# Side-chain swaps in a minibinder against a Listeria grayi PadR regulator

The target was a PadR family transcriptional regulator from Listeria grayi, possibly one domain of it.

Target sequence: MAIVSQFKKGTLELCCLHLIHEKDCYGYELAQQVSTYIKVGEGVIYPILRRLVSDGWCTTYLQDSSEGPSRKYYQITAAGEQHLQVLTKEWQQFTQQMEELLTGGKSE

Starting binder: SRKKRIKEAARLFMEMLEAFLREEEEEEDEEEFREEKELFLRNGEGRRLENFPDRGVKLLKSMADFFERMKRKIERLLEELEEEES

In silico complex, binder last:
């Protein structure tokens, strides 16, 4: 159970940080985008975002709007960009290891 | 035995995949979450999903594809191992 929880949490962190690297995003936008491809409830994304900020991978700012309430945007930090590279590499290694485990390393 | 270890690993990975695809827990910061959701739905920003660059979306697509491929491989592996046991 703990291994499954850590895997899911790490995968979702990669998804969120990757998207925020492409552009500054607000939380619900991220939840909707991630849930389009990864079947997770929208409430799962907010703890991930708080952790990204707490760990220093993102910062937040409020963007005011004359047409509605302010939105909290997430912006990747320089440390976050380096962390994203680490997460991406770990994901690639994980997928390669799983392919090898499940197929005995044969691809032909 | 090797066959037994493979079956155990396959079942564990299937468990991980199913947990990953399962609906998640509620979040305690409901007010902020609800406010952002309402703003998103009211402004019709669902049509703005296309505003992400293709390369950002491509990673998420590749993850979903990987999970589905692995699920199929595990299902086939378990079926083959079960057939070999009379």
């Amino acid at each position: 159970m703990a291994i499954v929880s850590q895997f899911k949490k790490g995968t979702l962190e990669l998804c969120c940080l990757h998207l925020i690297h492409e552009k500054d995003c607000y939380g619900y936008e991220l939840a909707q985008q991630v849930s389009t491809y990864i079947k997770v409830g929208e409430g799962v994304i907010y703890p991930i975002l708080r952790r990204l900020v707490s760990d220093g991978w993102c910062t937040t700012y409020l963007q005011d709007s004359s047409e509605g309430p302010s939105r909290k945007y997430y912006q990747i930090t320089a440390a976050g960009e380096q962390h994203l590279q680490v997460l991406t590499k770990e994901w690639q290694q994980f997928t390669q290891q799983m392919e090898e485990l499940l197929t005995g390393g044969k691809s032909e | 035995s090797r066959k037994k270890r493979i079956k155990e690993a396959a079942r564990l990975f299937m468990e991980m995949l199913e947990a990953f695809l399962r609906e998640e827990e509620e979040e305690e910061d409901e007010e902020e979450f609800r406010e952002e959701k309402e703003l998103f739905l009211r402004n019709g920003e669902g049509r703005r999903l296309e505003n992400f660059p293709d390369r950002g979306v491509k990673l998420l697509k590749s993850m979903a594809d990987f999970f589905e491929r692995m699920k199929r491989k595990i299902e086939r592996l378990l079926e083959e191992l079960e057939e070999e046991e009379s």

All structures and binding effects here were computed, not measured.

## Round 1: F20->L, R22->V, K37->R, F52->E

This variant was predicted to bind about as tightly as the starting design, which stayed the incumbent. Binder L20 kept the phenylalanine's packing but lost a backbone hydrogen bond to target K8, while V22 and R37 preserved their contacts. Binder E52 left the target patch around L19 and C25, and the contacts did not explain why that cost so little.

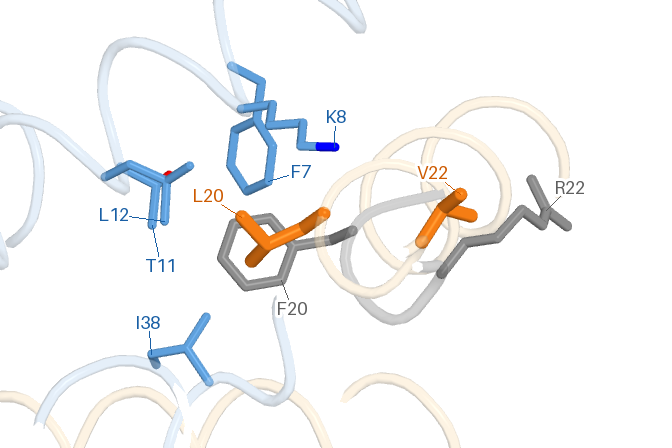
F20->L and R22->V near target F7, K8, T11 and I38, with old side chains gray, new ones orange and target residues blue. The close-ups each come from a single predicted structure, whose polar contacts are dashed; the description keeps to bonds found in a majority of the models.

## Round 2: F13->L, E45->D

The thing to know about this pair is that it left the modelled affinity about level, so it was not kept. In the binder's first helix, F13 had touched target F94, M98 and L102, whereas leucine reached only M98. The shorter D45 gave up a hydrogen bond to target Y26 and a salt bridge to target R71, suggesting both were dispensable.

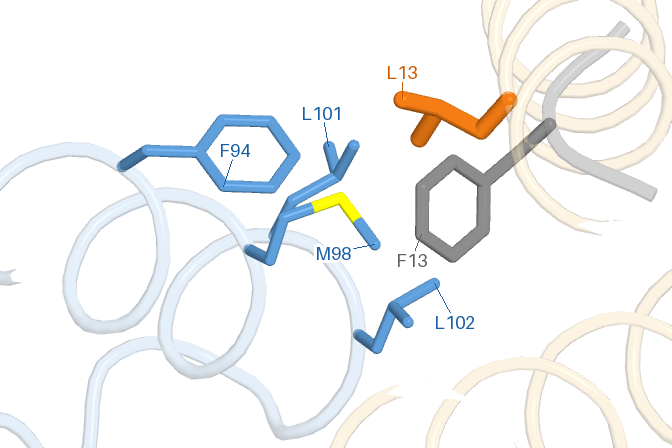
F13->L beside target F94, M98, L101 and L102.

## Round 3: R22->K, F33->V

With these swaps in, predicted binding held steady, and the incumbent stayed. Binder K22 lost the backbone hydrogen bond to target K8. In the second helix, F33 had spanned target Y28, E42 and Y46; valine retained only Y46, so a ring seemed optional there.

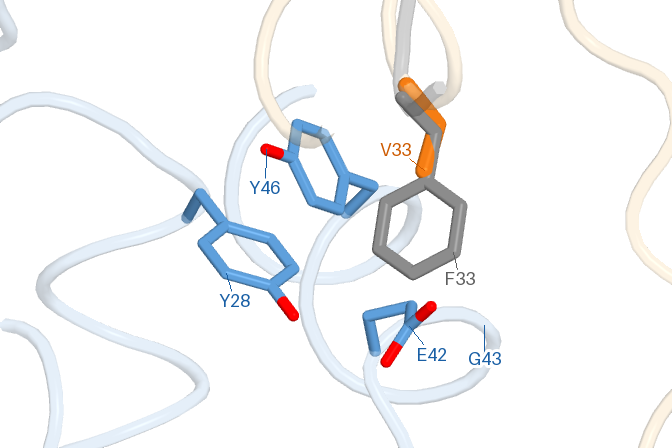
F33->V beside target Y28, E42 and Y46.

## Round 4: F33->V, L39->M

The prediction flagged this pair as possibly neutral for affinity, and neither swap was carried forward. Binder V33 again met only target Y46. Binder L39 had rested against target R71, while methionine merely grazed target S70.

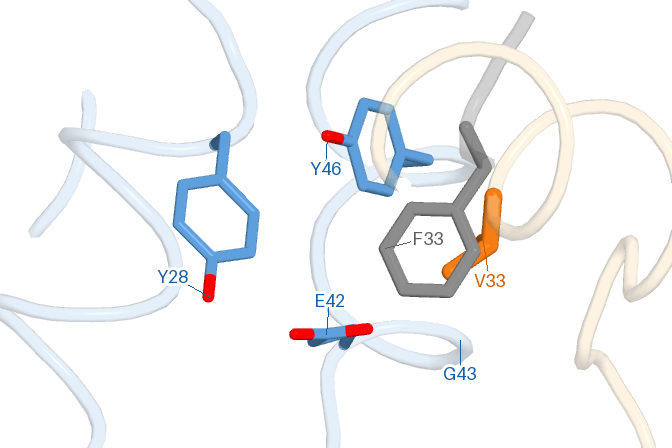
F33->V with target Y28, E42, G43 and Y46.

## Round 5: F13->V, F66->I

This variant was predicted to bind less tightly than the incumbent and was dropped. Binder V13 kept only target M98, and I66 kept target W91 and T95. Both original rings had touched target F94, so uncovering that hydrophobic surface plausibly hurt, though neither swap was tested alone.

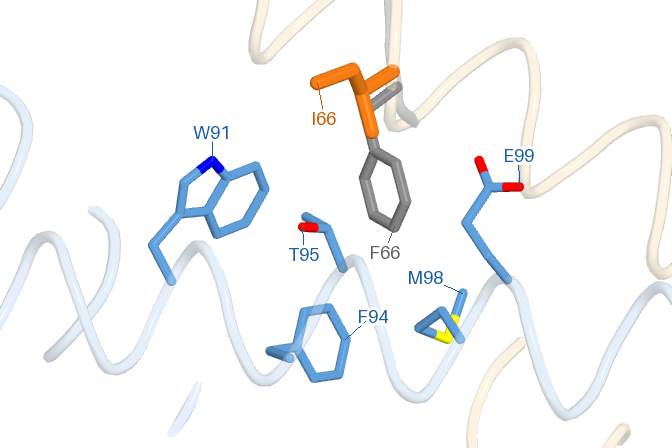
F66->I facing target W91, F94 and T95.

## Round 6: F67->L, R69->Y

These swaps left the predicted strength of the interaction much as it was, and the incumbent held. Binder L67 stayed against target W91 but no longer reached F7. Binder Y69 replaced a salt bridge to target E99 with a hydrogen bond and packing, perhaps a fair trade.

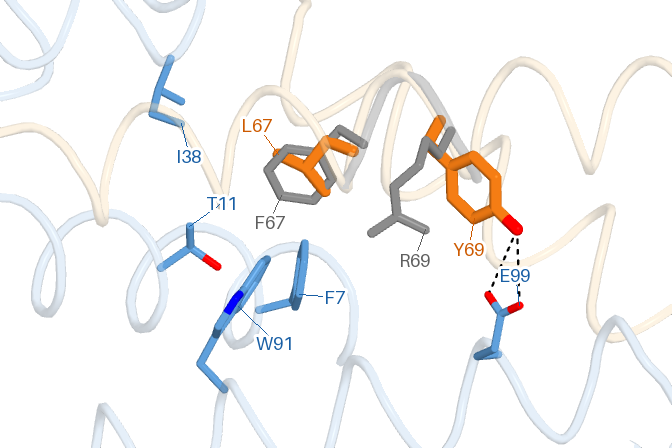
F67->L and R69->Y near target F7, W91 and E99.

## Round 7: L21->W, L60->G

Introducing this pair gave looser predicted binding, and it was discarded. The complex could not be modelled reliably, leaving the new contacts unknown. Binder L21 had only brushed target K39, but L60 had nestled among target C15, L19, V34 and Y37. Glycine removes such packing and tends to destabilize helices, although the bulky tryptophan may also have hurt.

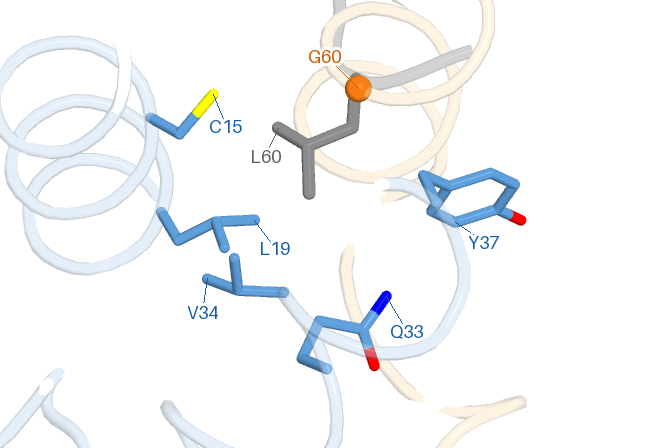
L60->G with target C15, L19, V34 and Y37.

## Round 8: E30->D, M70->Y

The flag on this pair was a predicted affinity gain, making it the new incumbent. Binder E30 had lacked a stable partner, whereas D30 formed a salt bridge with target R50. In the fourth helix, M70 had leaned on target E99; tyrosine hydrogen-bonded to it and covered target M98 and L102. A ring with a polar tip seemed suited to that mixed surface, but either swap could have driven the gain.

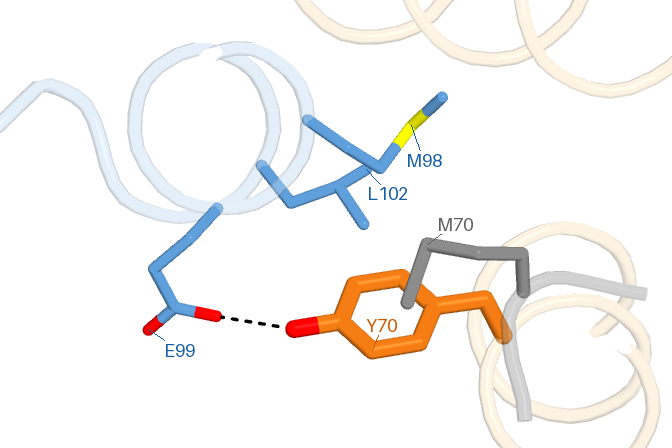
M70->Y beside target M98, E99 and L102.

## Round 9: M16->I, E36->D

This variant was predicted to bind far more tightly than the incumbent and replaced it. Binder I16 added target V4 to the methionine's contacts with target F7 and F94. Binder D36 kept its hydrogen bond and packing with target Y46 but let go of Y26. The shorter acid may have fitted better, though these modest changes did not explain so large a gain.

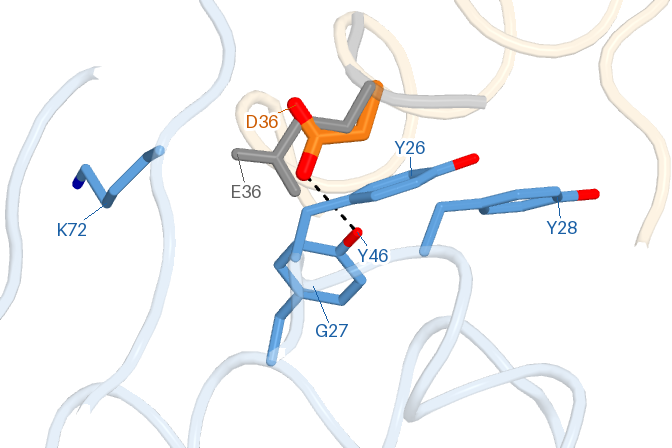
E36->D among target Y26, Y28 and Y46.

## Round 10: E26->S, E45->D

The point about this pair is that computed affinity hardly moved, so it was not adopted. Binder loop position 26 only skimmed target V44 with either residue. D45 lost the salt bridge to target R71 but also escaped the like charge of target E67, effects that may have cancelled.

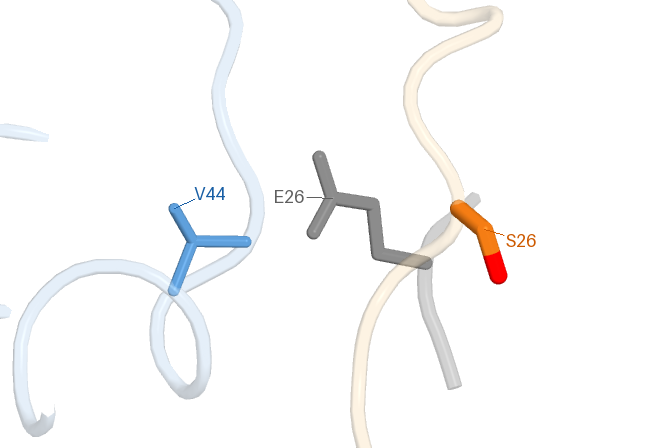
E26->S near target V44.

## Round 11: K37->R, E50->R

Putting these in produced steady predicted binding and no change of incumbent. Binder R37 lay against target Y28 as lysine had. Reversing the charge at position 50, in the third helix, removed a salt bridge and backbone hydrogen bond to target K23, apparently at little cost.

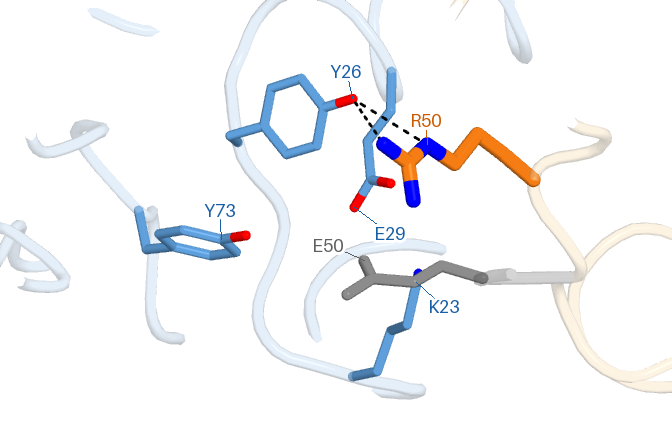
E50->R near target K23 and E29.

## Round 12: F52->M, R55->N, K61->L, R76->D

This set was flagged for a predicted affinity loss and was rejected. Binder M52 kept target E29 and Q33 but lost L19, K23 and C25. Binder N55 traded a salt bridge with target E22 for a backbone hydrogen bond and lost its bond to target H18. Binder L61 still touched target Y37, and position 76 stayed unengaged. Since round 1 had tolerated losing F52, position 55 was a plausible suspect.

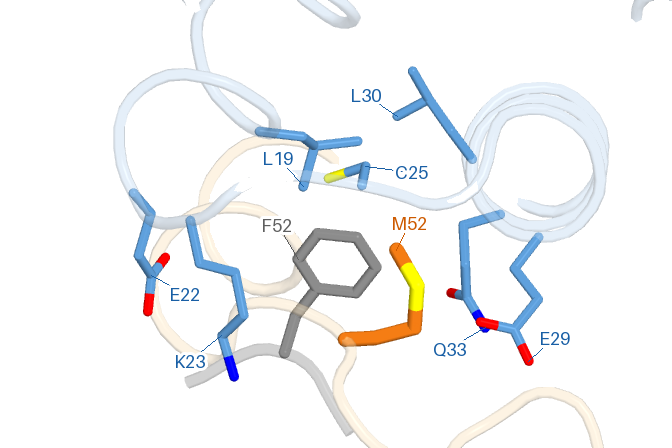
F52->M beside target L19, K23, C25, E29 and Q33.

## Round 13: D36->E, L77->I

This variant was predicted to bind far less tightly than the incumbent, which stayed. Binder E36 kept target Y46 and regained Y26, so its contacts showed no obvious defect. Binder L77 had covered target L101, L102 and G105, while isoleucine reached only L102. Both the longer acid and the reduced packing could have contributed.

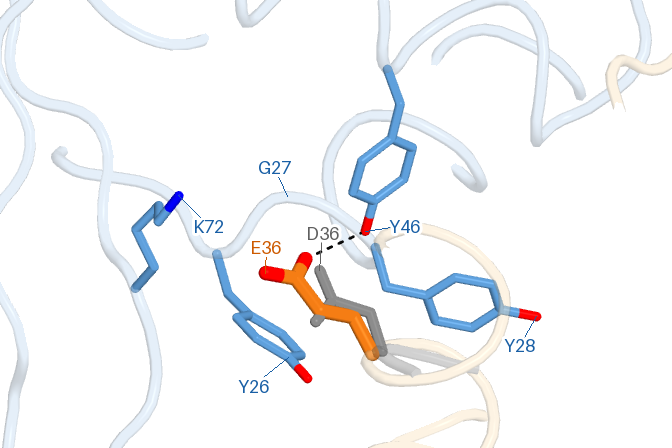
D36->E among target Y26, Y28 and Y46.

## Round 14: A19->S, R22->E, E26->G, F33->L

The thing to know about these swaps is that together they strengthened the modelled interaction, and all entered the incumbent. Binder S19 kept the backbone hydrogen bond to target K8, E22 and G26 remained peripheral, and L33 held target Y28, E42 and Y46 while losing G43. Nearby, binder E24 gained backbone-to-backbone hydrogen bonds with target K39 and G41, plus packing against V44. Glycine's flexibility may have let the loop settle, though no variant isolated it.

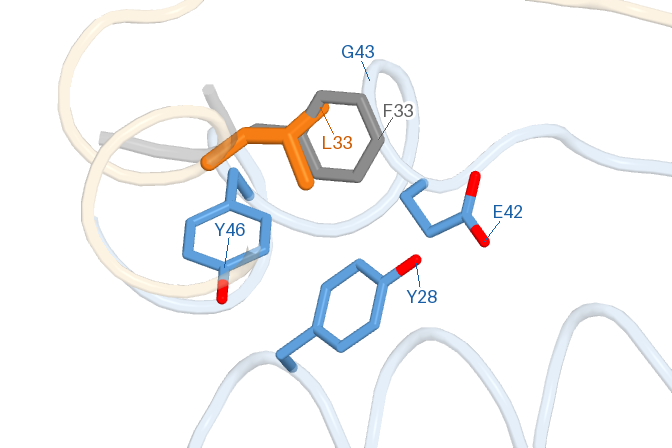
F33->L beside target Y28, E42, G43 and Y46.

## Round 15: D36->E, M63->T

With this pair introduced, predicted binding loosened, and the incumbent stayed. Binder position 36 kept the same contacts with target Y26 and Y46. Binder M63 had reached target T11, L14, C15 and W91, whereas the short, polar threonine only grazed target C15 and I38. Lost packing was a plausible cause, but glutamate at 36 had now featured in two setbacks.

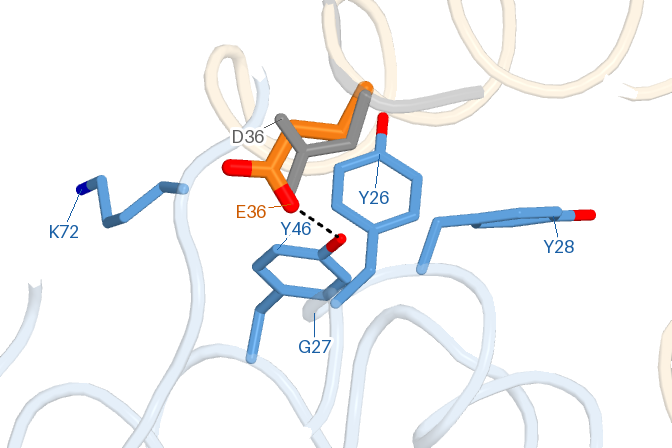
D36->E with target Y26, G27, Y28 and Y46.

## Round 16: E27->L, K37->A

The flag here was a large predicted affinity loss, so neither swap survived. Binder E27 had made a backbone-to-backbone hydrogen bond with target G43, which disappeared with leucine, while A37 still touched target Y28. Distant contacts from binder R2 and I6 to target G104 and G105 also vanished, hinting at a broader shift that either swap might have caused.

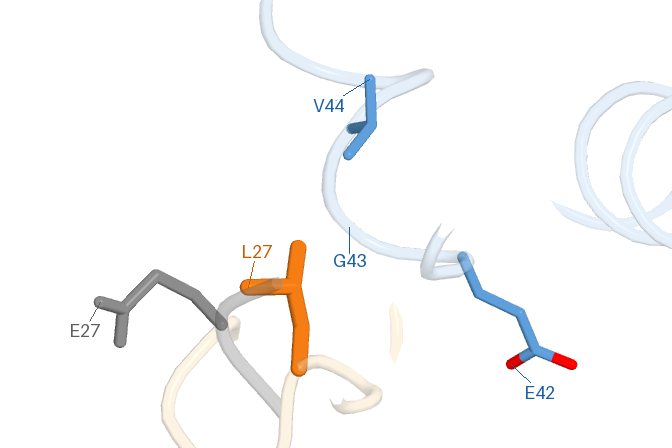
E27->L near target E42, G43 and V44, with the old binder overlaid on the new pose.

## Round 17: E25->Q, L60->I

This variant was predicted to bind about as tightly as the incumbent and was set aside. Binder position 25 remained at the fringe of the interface. I60 kept target C15, L19 and Y37 and exchanged V34 for I38, suggesting that this pocket accepted another aliphatic side chain of similar size.

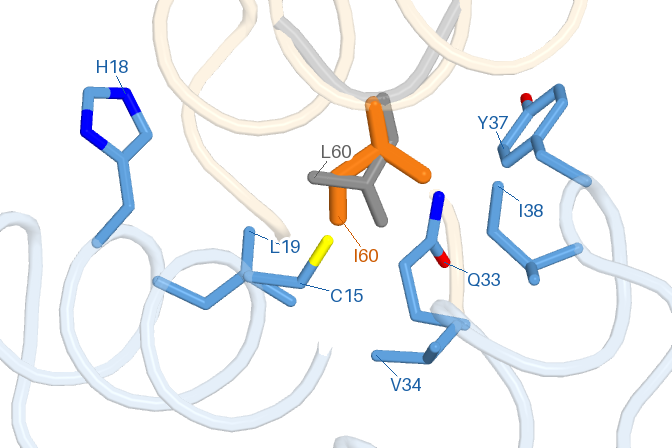
L60->I among target C15, L19, V34, Y37 and I38.

## Round 18: L39->V, R55->H, G56->T, F66->L

What mattered about this set was that it greatly weakened the predicted interaction, and it was dropped. Binder V39 still met target P69, and T56 added contacts with target L19 and E22. However, binder H55 lost the salt bridge to target E22 and the hydrogen bond to H18, while L66 lost target F94 and M98. Those losses echoed rounds 12 and 5 without showing which counted more.

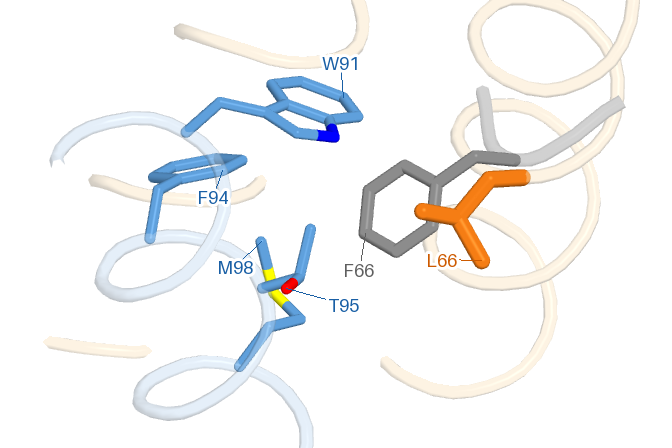
F66->L facing target W91, F94, T95 and M98.

## The final design and what this target wants

The best design was the round 14 incumbent, predicted to bind far better than the start. It carried M16->I, A19->S, R22->E, E26->G, E30->D, F33->L, E36->D and M70->Y.

Final sequence: SRKKRIKEAARLFMEILESFLEEEEGEEDDEELREDKELFLRNGEGRRLENFPDRGVKLLKSMADFFERYKRKIERLLEELEEEES

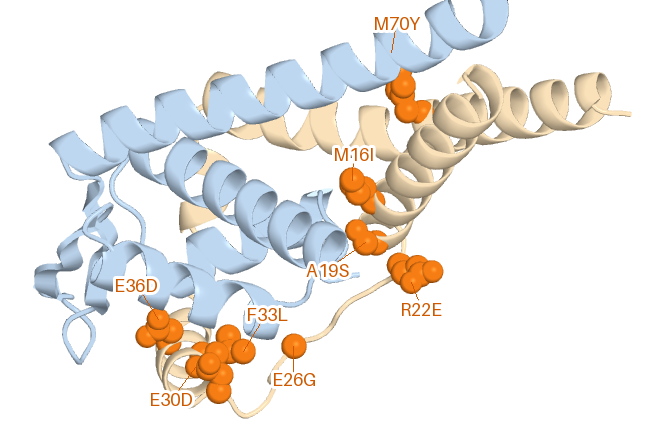
The whole final complex, with the target pale blue, the binder pale orange and side chains that differ from the start as orange spheres.

Because swaps always came in groups, the preferences at individual positions remained inferences. The predictions favored broad hydrophobic coverage of the target helix running through W91, F94, M98 and L102, supplied by binder aromatics at 66 and 70, leucine at 77 and isoleucine at 16. Around target C15, they favored methionine at binder 63 and leucine or isoleucine at 60.

Among polar contacts, they favored aspartate at binder 36 against target Y46, aspartate at 30 opposite target R50, and arginine at 55 opposite target E22. They also favored a binder loop whose backbone, at 24 and 27, paired with target K39, G41 and G43.

Binder positions 22, 33 and 45 tolerated variety. The changes to avoid, going by the predictions, were lengthening the acid at 36, replacing R55, shrinking the side chains at 60, 63 or 66, putting isoleucine at 77, and combining leucine at 27 with alanine at 37.